Interviewer: The target is an archaeal AraC effector-binding domain-containing protein: MKRGTSMNSHDIQIVKLEPMRAASVYAFGRSPEGEAWKKLVAWAKPKGLLDSINEHPIFGFNNPNPISDNSKYGYELWIKVSSEIEPYREVRIIEFRGGPYAVTRCEALGQPYMNIPATWQHLVDWCQINNHKIGYHQSMEKFITAGDNPDNLVLDLYCPIQM

The starting binder is a nanobody: QVQLVESGGGLVQPGRSLRLSCAASGYSISNYAVAWYRQAPGKQRELVASINSYGDTNYADSVKGRFTISRDNGKNTVYLQMNSLKPEDTAVYYCNVGSLFYWGQGTQVTVSS

Predicted complex (target, then binder):
């Protein structure tokens, strides 16, 4: 067992996400996360939406998922918004219906390429061992810290389940 | 009840066409990206085509110009039109919405002379 990793099999919780209105941005490429964040920040920062991550939570997910280390893939970011926020250029408004999830905390600890995939695998394994069928709805990572420094990244990983 | 159903595969001769469908029921996929992947025997699963909620599409180099991904949000369905099929396209084709962790049975496409 490696000491100092943030893997914690005891901190998995079942939650049900409520419906939410979100603004969505998207990028595709070899490193789409940075591009997606640039789009989100450019649009959201002037509106004050990045002032409180608790009031405007941010979720990210691959779309499509990478197959290998060097593949092109997509990355999409959602930020929760109020009803008066309207679509603008590449920023689309979506209505997320919510649903049940198994959730665990992931601390990247300067090694996001190792710790995030390992935590996802642990979460999925936990679901299978505990007889929670994987759901069809969107898997997501919720940003607990601001997402522009990957070395200090803290996420909650949301694995969709069927209830 | 929530379902995602792949269909449209079959056995065809080289040069022929097939249209695959990925249909959802019980929830709307209009706000999600959908991707087609394929896996041939003894090979790794690979991305074939994707379409995001904005309508942007991406294709593997091996299928560009021959395959077209499209979505019909009114029917809650994503299609893969596969033209000029080659033996190298033989694989099980899977659609995926939102997660690499759910893989259904897929639909078999076999191209042989």
């Amino acid at each position: 067992m490696k000491r100092g990793t943030s893997m914690n099999s005891h901190d998995i919780q079942i939650v049900k996400l409520e419906p939410m209105r979100a603004a969505s941005v998207y990028a595709f490429g070899r490193s789409p996360e940075g591009e997606a964040w640039k789009k989100l920040v450019a649009w959201a920062k002037p509106k004050g939406l990045l002032d409180s991550i608790n009031e405007h939570p941010i979720f990210g997910f691959n779309n499509p998922n990478p197959i290998s280390d060097n593949s092109k893939y997509g990355y999409e970011l959602w930020i929760k918004v109020s009803s008066e926020i309207e679509p603008y250029r590449e920023v689309r408004i979506i209505e997320f219906r919510g649903g049940p999830y198994a959730v665990t905390r992931c601390e990247a600890l300067g090694q996001p390429y190792m710790n995030i995939p390992a935590t996802w695998q642990h979460l999925v394994d936990w679901c299978q061992i505990n007889n929670h069928k994987i759901g069809y709805h969107q898997s997501m990572e919720k940003f607990i810290t601001a997402g522009d420094n990957p070395d200090n990244l803290v996420l909650d990983l949301y694995c969709p389940i069927q209830m | 009840q929530v379902q995602l159903v792949e269909s449209g595969g079959g056995l065809v001769q080289p040069g022929r066409s097939l249209r695959l469908s990925c249909a959802a029921s019980g929830y709307s996929i209009s706000n999600y990206a959908v991707a087609w992947y394929r896996q041939a025997p003894g090979k790794q699963r690979e991305l074939v085509a994707s379409i995001n909620s904005y309508g942007d599409t991406n294709y593997a180099d091996s299928v560009k110009g021959r395959f077209t991904i499209s979505r019909d949000n009114g029917k809650n369905t994503v299609y893969l039109q596969m033209n000029s099929l080659k033996p190298e396209d033989t694989a099980v084709y899977y659609c995926n919405v939102g997660s690499l962790f759910y893989w259904g049975q897929g639909t078999q496409v076999t191209v042989s002379s």

How does it sit?

Designer: Every structure and binding effect here comes from computation, not measurement. Numbering is sequential along each chain, not by an antibody scheme. The binder's CDR1 and CDR2 lie against the target's strands, near Y26, F28, N63 and R92. CDR3 reaches the target's Y136–S139 loop and helical W120, while framework residues cover the target's P64, N65 and I67.

Interviewer: How does A33G/Y54W affect recognition of the target?

Designer: Predicted recognition improves greatly. In CDR2, Y54 hydrogen-bonds to the target's S24 and E90 and rests on R92; tryptophan trades those bonds for packing against S24, E76 and R92. In CDR1, glycine largely gives up alanine's contact with the target's N63. This candidate cannot separate the two effects, and both mutations enter the incumbent, our best design so far.

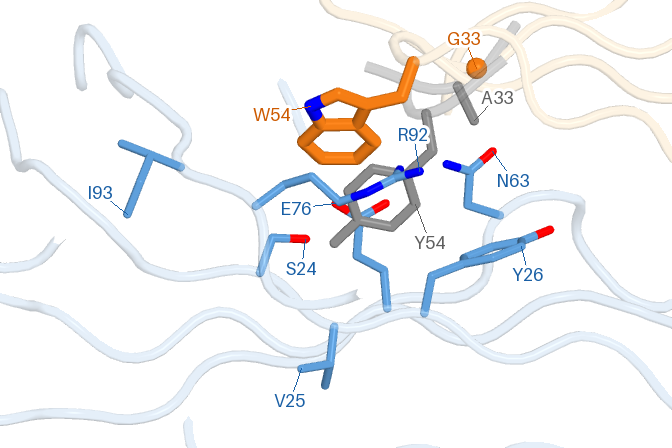
A33G/Y54W near the target's N63, E76 and R92, with old side chains gray, new ones orange and target residues blue. Dashes in these pictures mark polar contacts in a single prediction; a bond that most other predictions lack is treated as absent in the text.

Interviewer: Describe the change in predicted affinity from N58F.

Designer: It falls sharply. N58, in CDR2, lies against the target's F28. Phenylalanine reaches Y26 as well, but the binder's L47 loses F28, so the ring may disturb neighbouring packing.

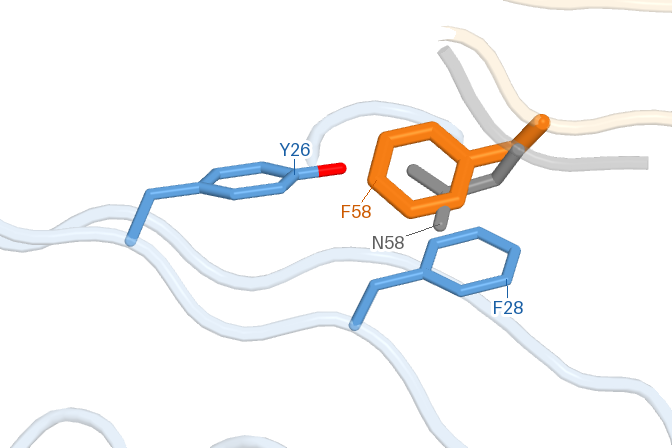
N58F beside the target's Y26 and F28.

Interviewer: Does G98S bind more tightly or more loosely than the incumbent?

Designer: More tightly, in the prediction. This CDR3 glycine only grazes the target's N62 and N65, whereas serine settles against N63, and the binder's S99 gains a hydrogen bond to the target's Y136 backbone. A small polar side chain plausibly fills spare room. G98S is carried forward.

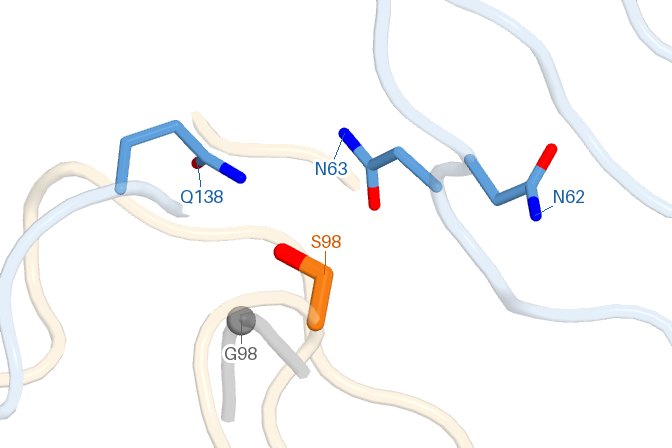
G98S with the target's N62, N63 and Q138.

Interviewer: Which way does affinity move with D56N?

Designer: Steeply downward, as modelled. D56, in CDR2, forms a salt bridge with the target's R92, while asparagine makes no lasting contact. The two are similar in size, which points to the lost charge.

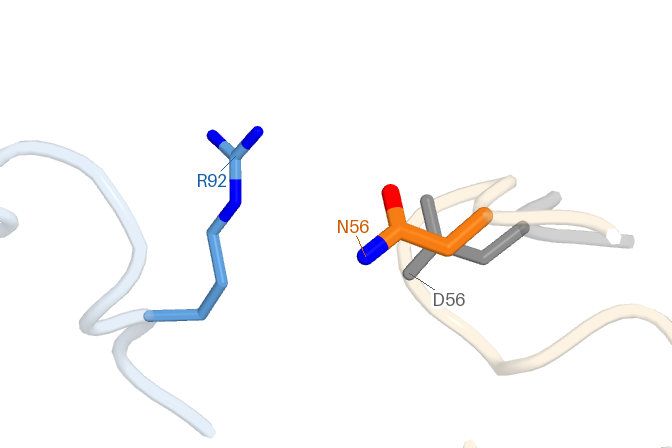
D56N near the target's R92.

Interviewer: Categorise S50A: affinity-enhancing, reducing or neutral?

Designer: Neutral, by prediction. Both side chains at this CDR2 position rest on the target's P64, so the hydroxyl seems dispensable. The incumbent keeps serine.

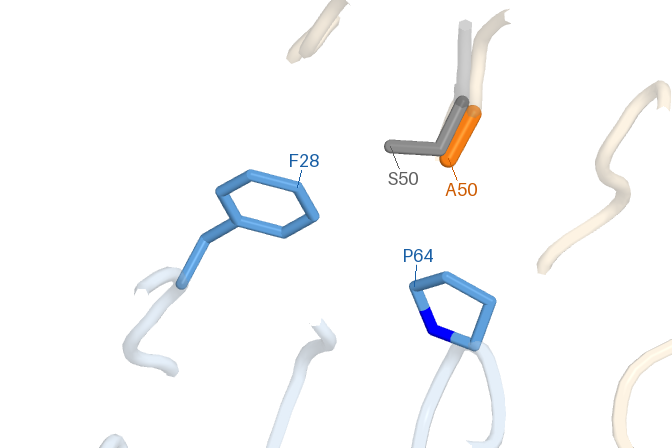
S50A with the target's F28 and P64.

Interviewer: Is the W54Y candidate a poorer binder than the incumbent?

Designer: Yes, it is predicted to be poorer. Tryptophan now packs against the target's R92 and I93, and tyrosine against R92 and I94. This reversal isolates position 54 and suggests that the broader ring covers the surface better. Tryptophan stays.

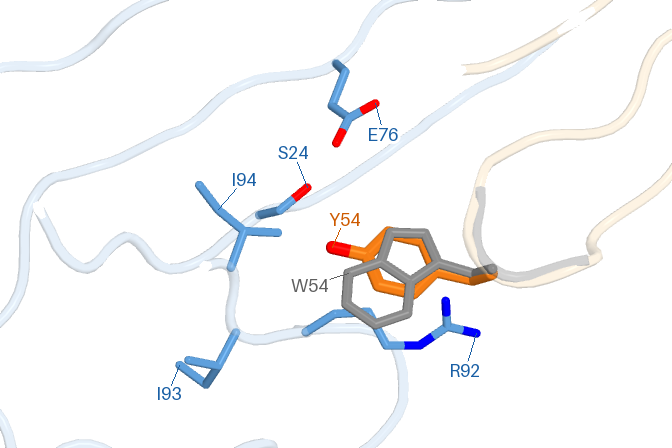
W54Y with the target's R92, I93 and I94.

Interviewer: What does N58V do to recognition?

Designer: Modelled recognition suffers badly. Valine still meets the target's F28, but the binder shifts: its L47 leaves F28, its A35 leaves P64 and its Y27 leaves Y136. A branched, nonpolar side chain may seat poorly where asparagine fits.

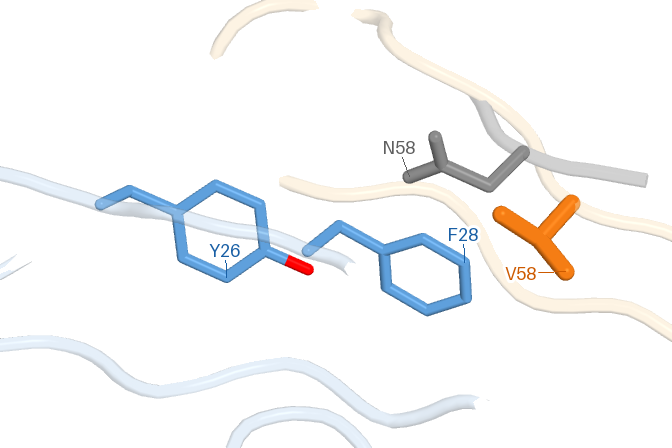
N58V beside the target's Y26 and F28.

Interviewer: How does predicted affinity change with Y32D?

Designer: It drops a long way. Y32, in CDR1, hydrogen-bonds to the target's Y136 backbone and lies against H137 and Q138. Aspartate only brushes Q138, probably lacking the reach and flat surface this loop needs. The binder's S99 also loses its bond to Y136.

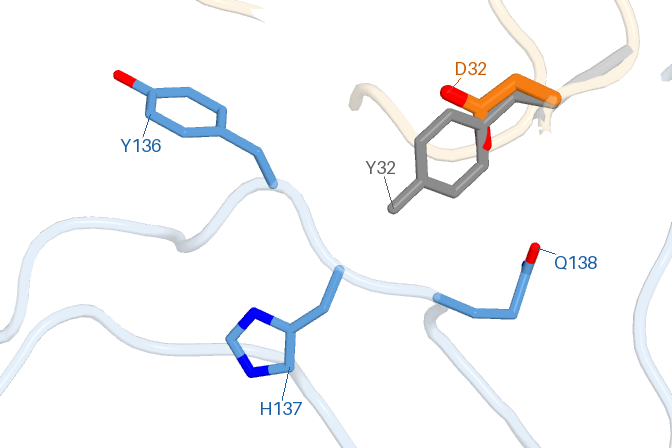
Y32D with the target's Y136, H137 and Q138.

Interviewer: Does S98R tighten or loosen binding?

Designer: It is expected to loosen it considerably. Arginine keeps serine's contact with the target's N63 and adds a hydrogen bond to Q138. However, the binder's S99 loses its bond to Y136, and its F101 comes off P160. Room for serine apparently does not mean room for arginine, whose bulk may displace the rest of CDR3.

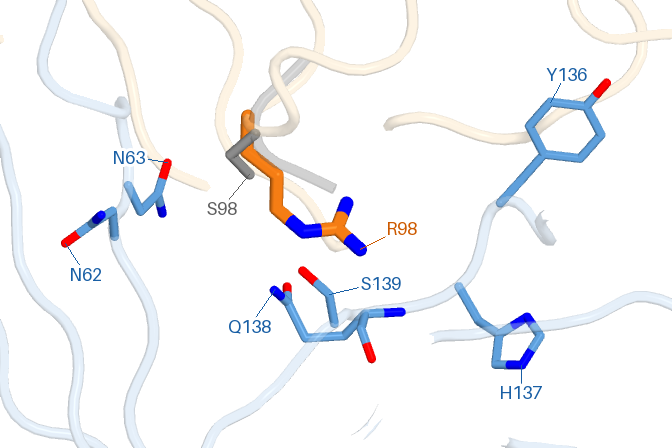
S98R with the target's N63, Y136 and Q138.

Interviewer: In which direction does G33Y take affinity?

Designer: Far downward in the prediction, though no reliable binding arrangement emerges. Glycine sits just at the edge of the target's N63. A ring may not fit there, but there are no trustworthy new contacts to confirm that.

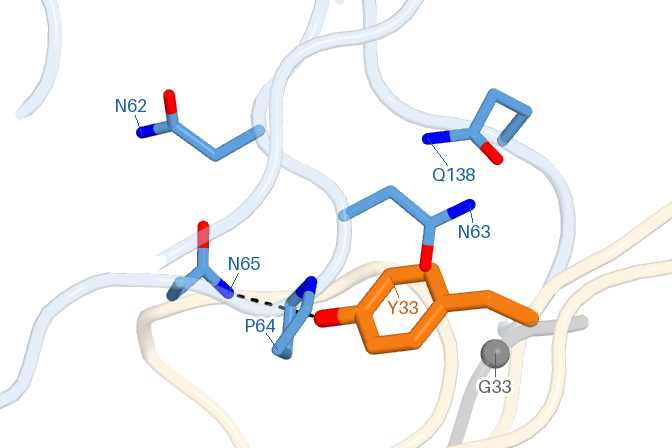
G33Y near the target's N63, P64 and N65.

Interviewer: How would you classify N58Q?

Designer: As affinity-reducing, computationally. Glutamine keeps the amide and the contact with the target's F28, yet the binder's Y32 loses H137 and its W54 loses I93. The extra length may matter, though the local contacts don't show why.

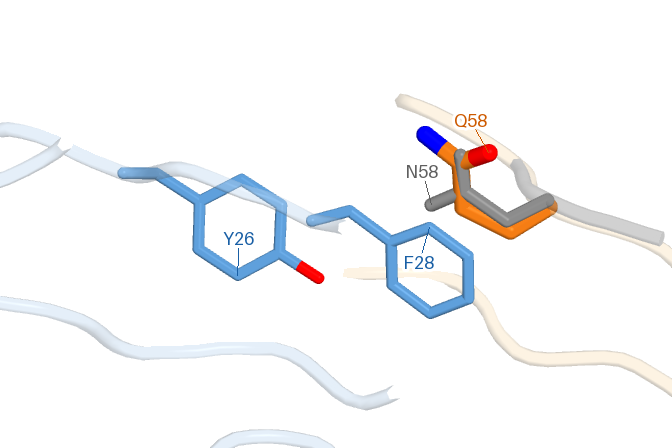
N58Q beside the target's Y26 and F28.

Interviewer: Is N58R a weaker binder than the incumbent?

Designer: Yes, much weaker as predicted, although its placement is too uncertain to say what replaces asparagine's contact with the target's F28. With aromatic, branched and longer side chains all faring worse, I infer that this position suits a compact polar residue.

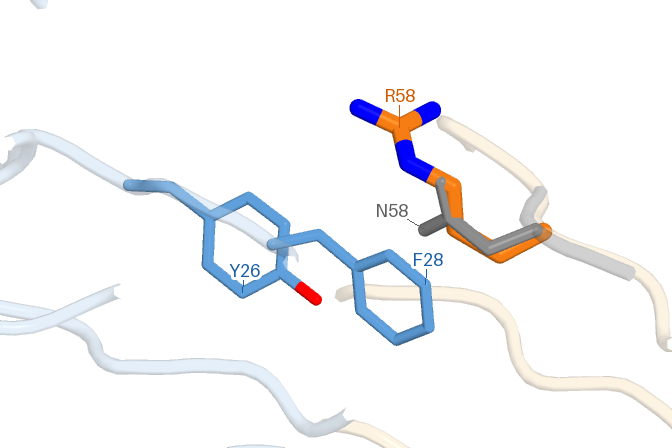
N58R near the target's Y26 and F28.

Interviewer: What is the effect of G33L on recognition?

Designer: Computed recognition suffers. Leucine packs against the target's N63 and P64, which glycine hardly reaches, but the neighbouring binder residue Y32 loses H137 and Q138. Together with the tyrosine result, this suggests that bulk here interferes with how CDR1 sits. Glycine remains.

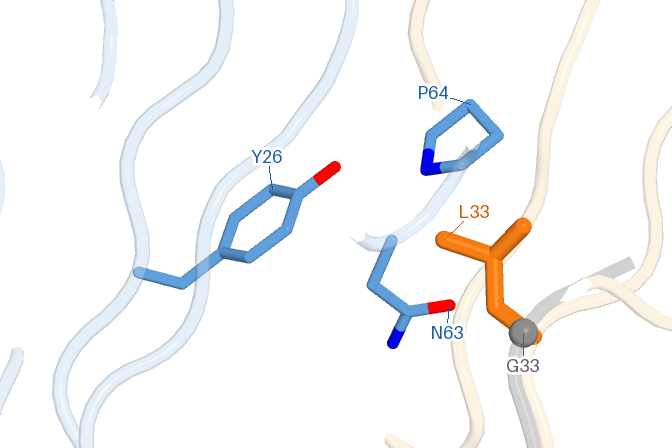
G33L with the target's Y26, N63 and P64.

Interviewer: What happens to predicted affinity with N52E?

Designer: It rises. N52, in CDR2, only skims the target's Y26, N63 and R92. The longer glutamate hydrogen-bonds to Y26 and N63, and the binder's W54 now packs on Y26 and E76. These gains seem to outweigh placing a negative charge near the target's E76. N52E joins the incumbent.

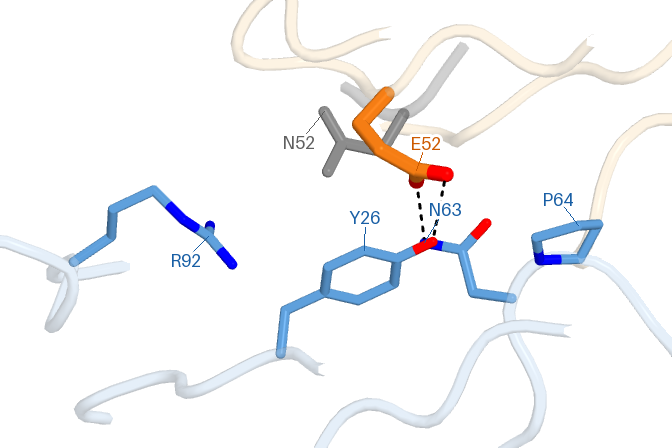
N52E with the target's Y26, N63 and R92.

Interviewer: With E52 present, does W54Y bind more tightly or more loosely?

Designer: Far more loosely, according to the prediction. Tryptophan spans the target's Y26, E76 and R92; tyrosine keeps only R92 of these and bonds to the I93 backbone. The binder's E52 and D56 gain salt bridges with R92, but E52 loses its bonds to Y26 and N63. Tryptophan may therefore help position the glutamate as well as cover the surface.

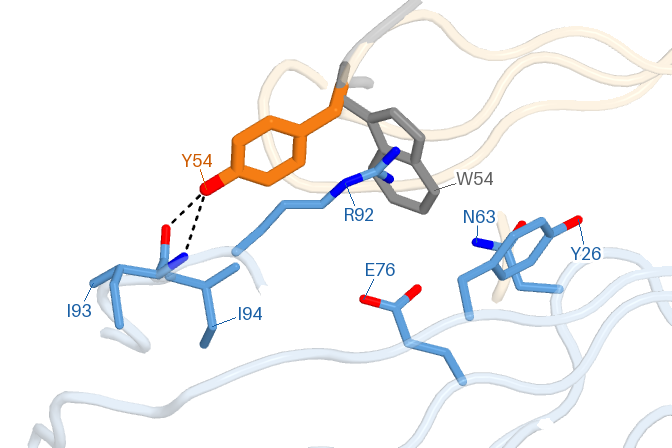
W54Y with the target's Y26, E76, R92 and I93.

Interviewer: Which design comes out best overall?

Designer: A33G/N52E/Y54W/G98S, predicted to bind far better than the start, with a confidently modelled interface: QVQLVESGGGLVQPGRSLRLSCAASGYSISNYGVAWYRQAPGKQRELVASIESWGDTNYADSVKGRFTISRDNGKNTVYLQMNSLKPEDTAVYYCNVSSLFYWGQGTQVTVSS

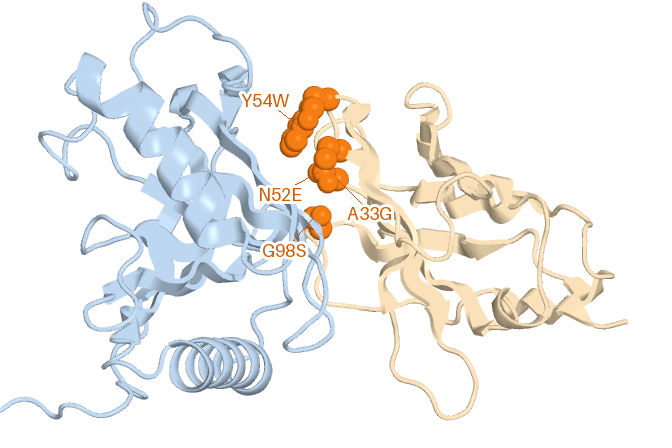
The final complex, with the target pale blue, the binder pale orange and side chains that differ from the start as orange spheres.

Interviewer: What does this target want from a binder?

Designer: Against the target's strands, the predictions favor a broad aromatic at binder position 54, covering Y26, E76 and R92, and a glutamate at 52 that reaches Y26 and N63. They favor keeping D56 negative, although its salt bridge to R92 is not present in every model, including the final one.

Elsewhere on that face, they favor small binder residues: asparagine at 58 against F28, serine or alanine at 50 against P64, and serine at 98 against N63. Glycine at 33 beats the bulky alternatives, but is never compared with alanine in isolation.

At the target's Y136–Q138 loop, they favor keeping the binder's Y32. The binder's F101 against W120 and P160, and its framework Y37 and L47 along P64–I67, also carry the modelled interface, though no mutation tests them.

The changes to avoid are bulk at 33 or 98, replacing N58, neutralising D56, and shrinking the rings at 32 or 54. In these predictions, an added contact is often a poor bargain when neighbouring residues lose theirs.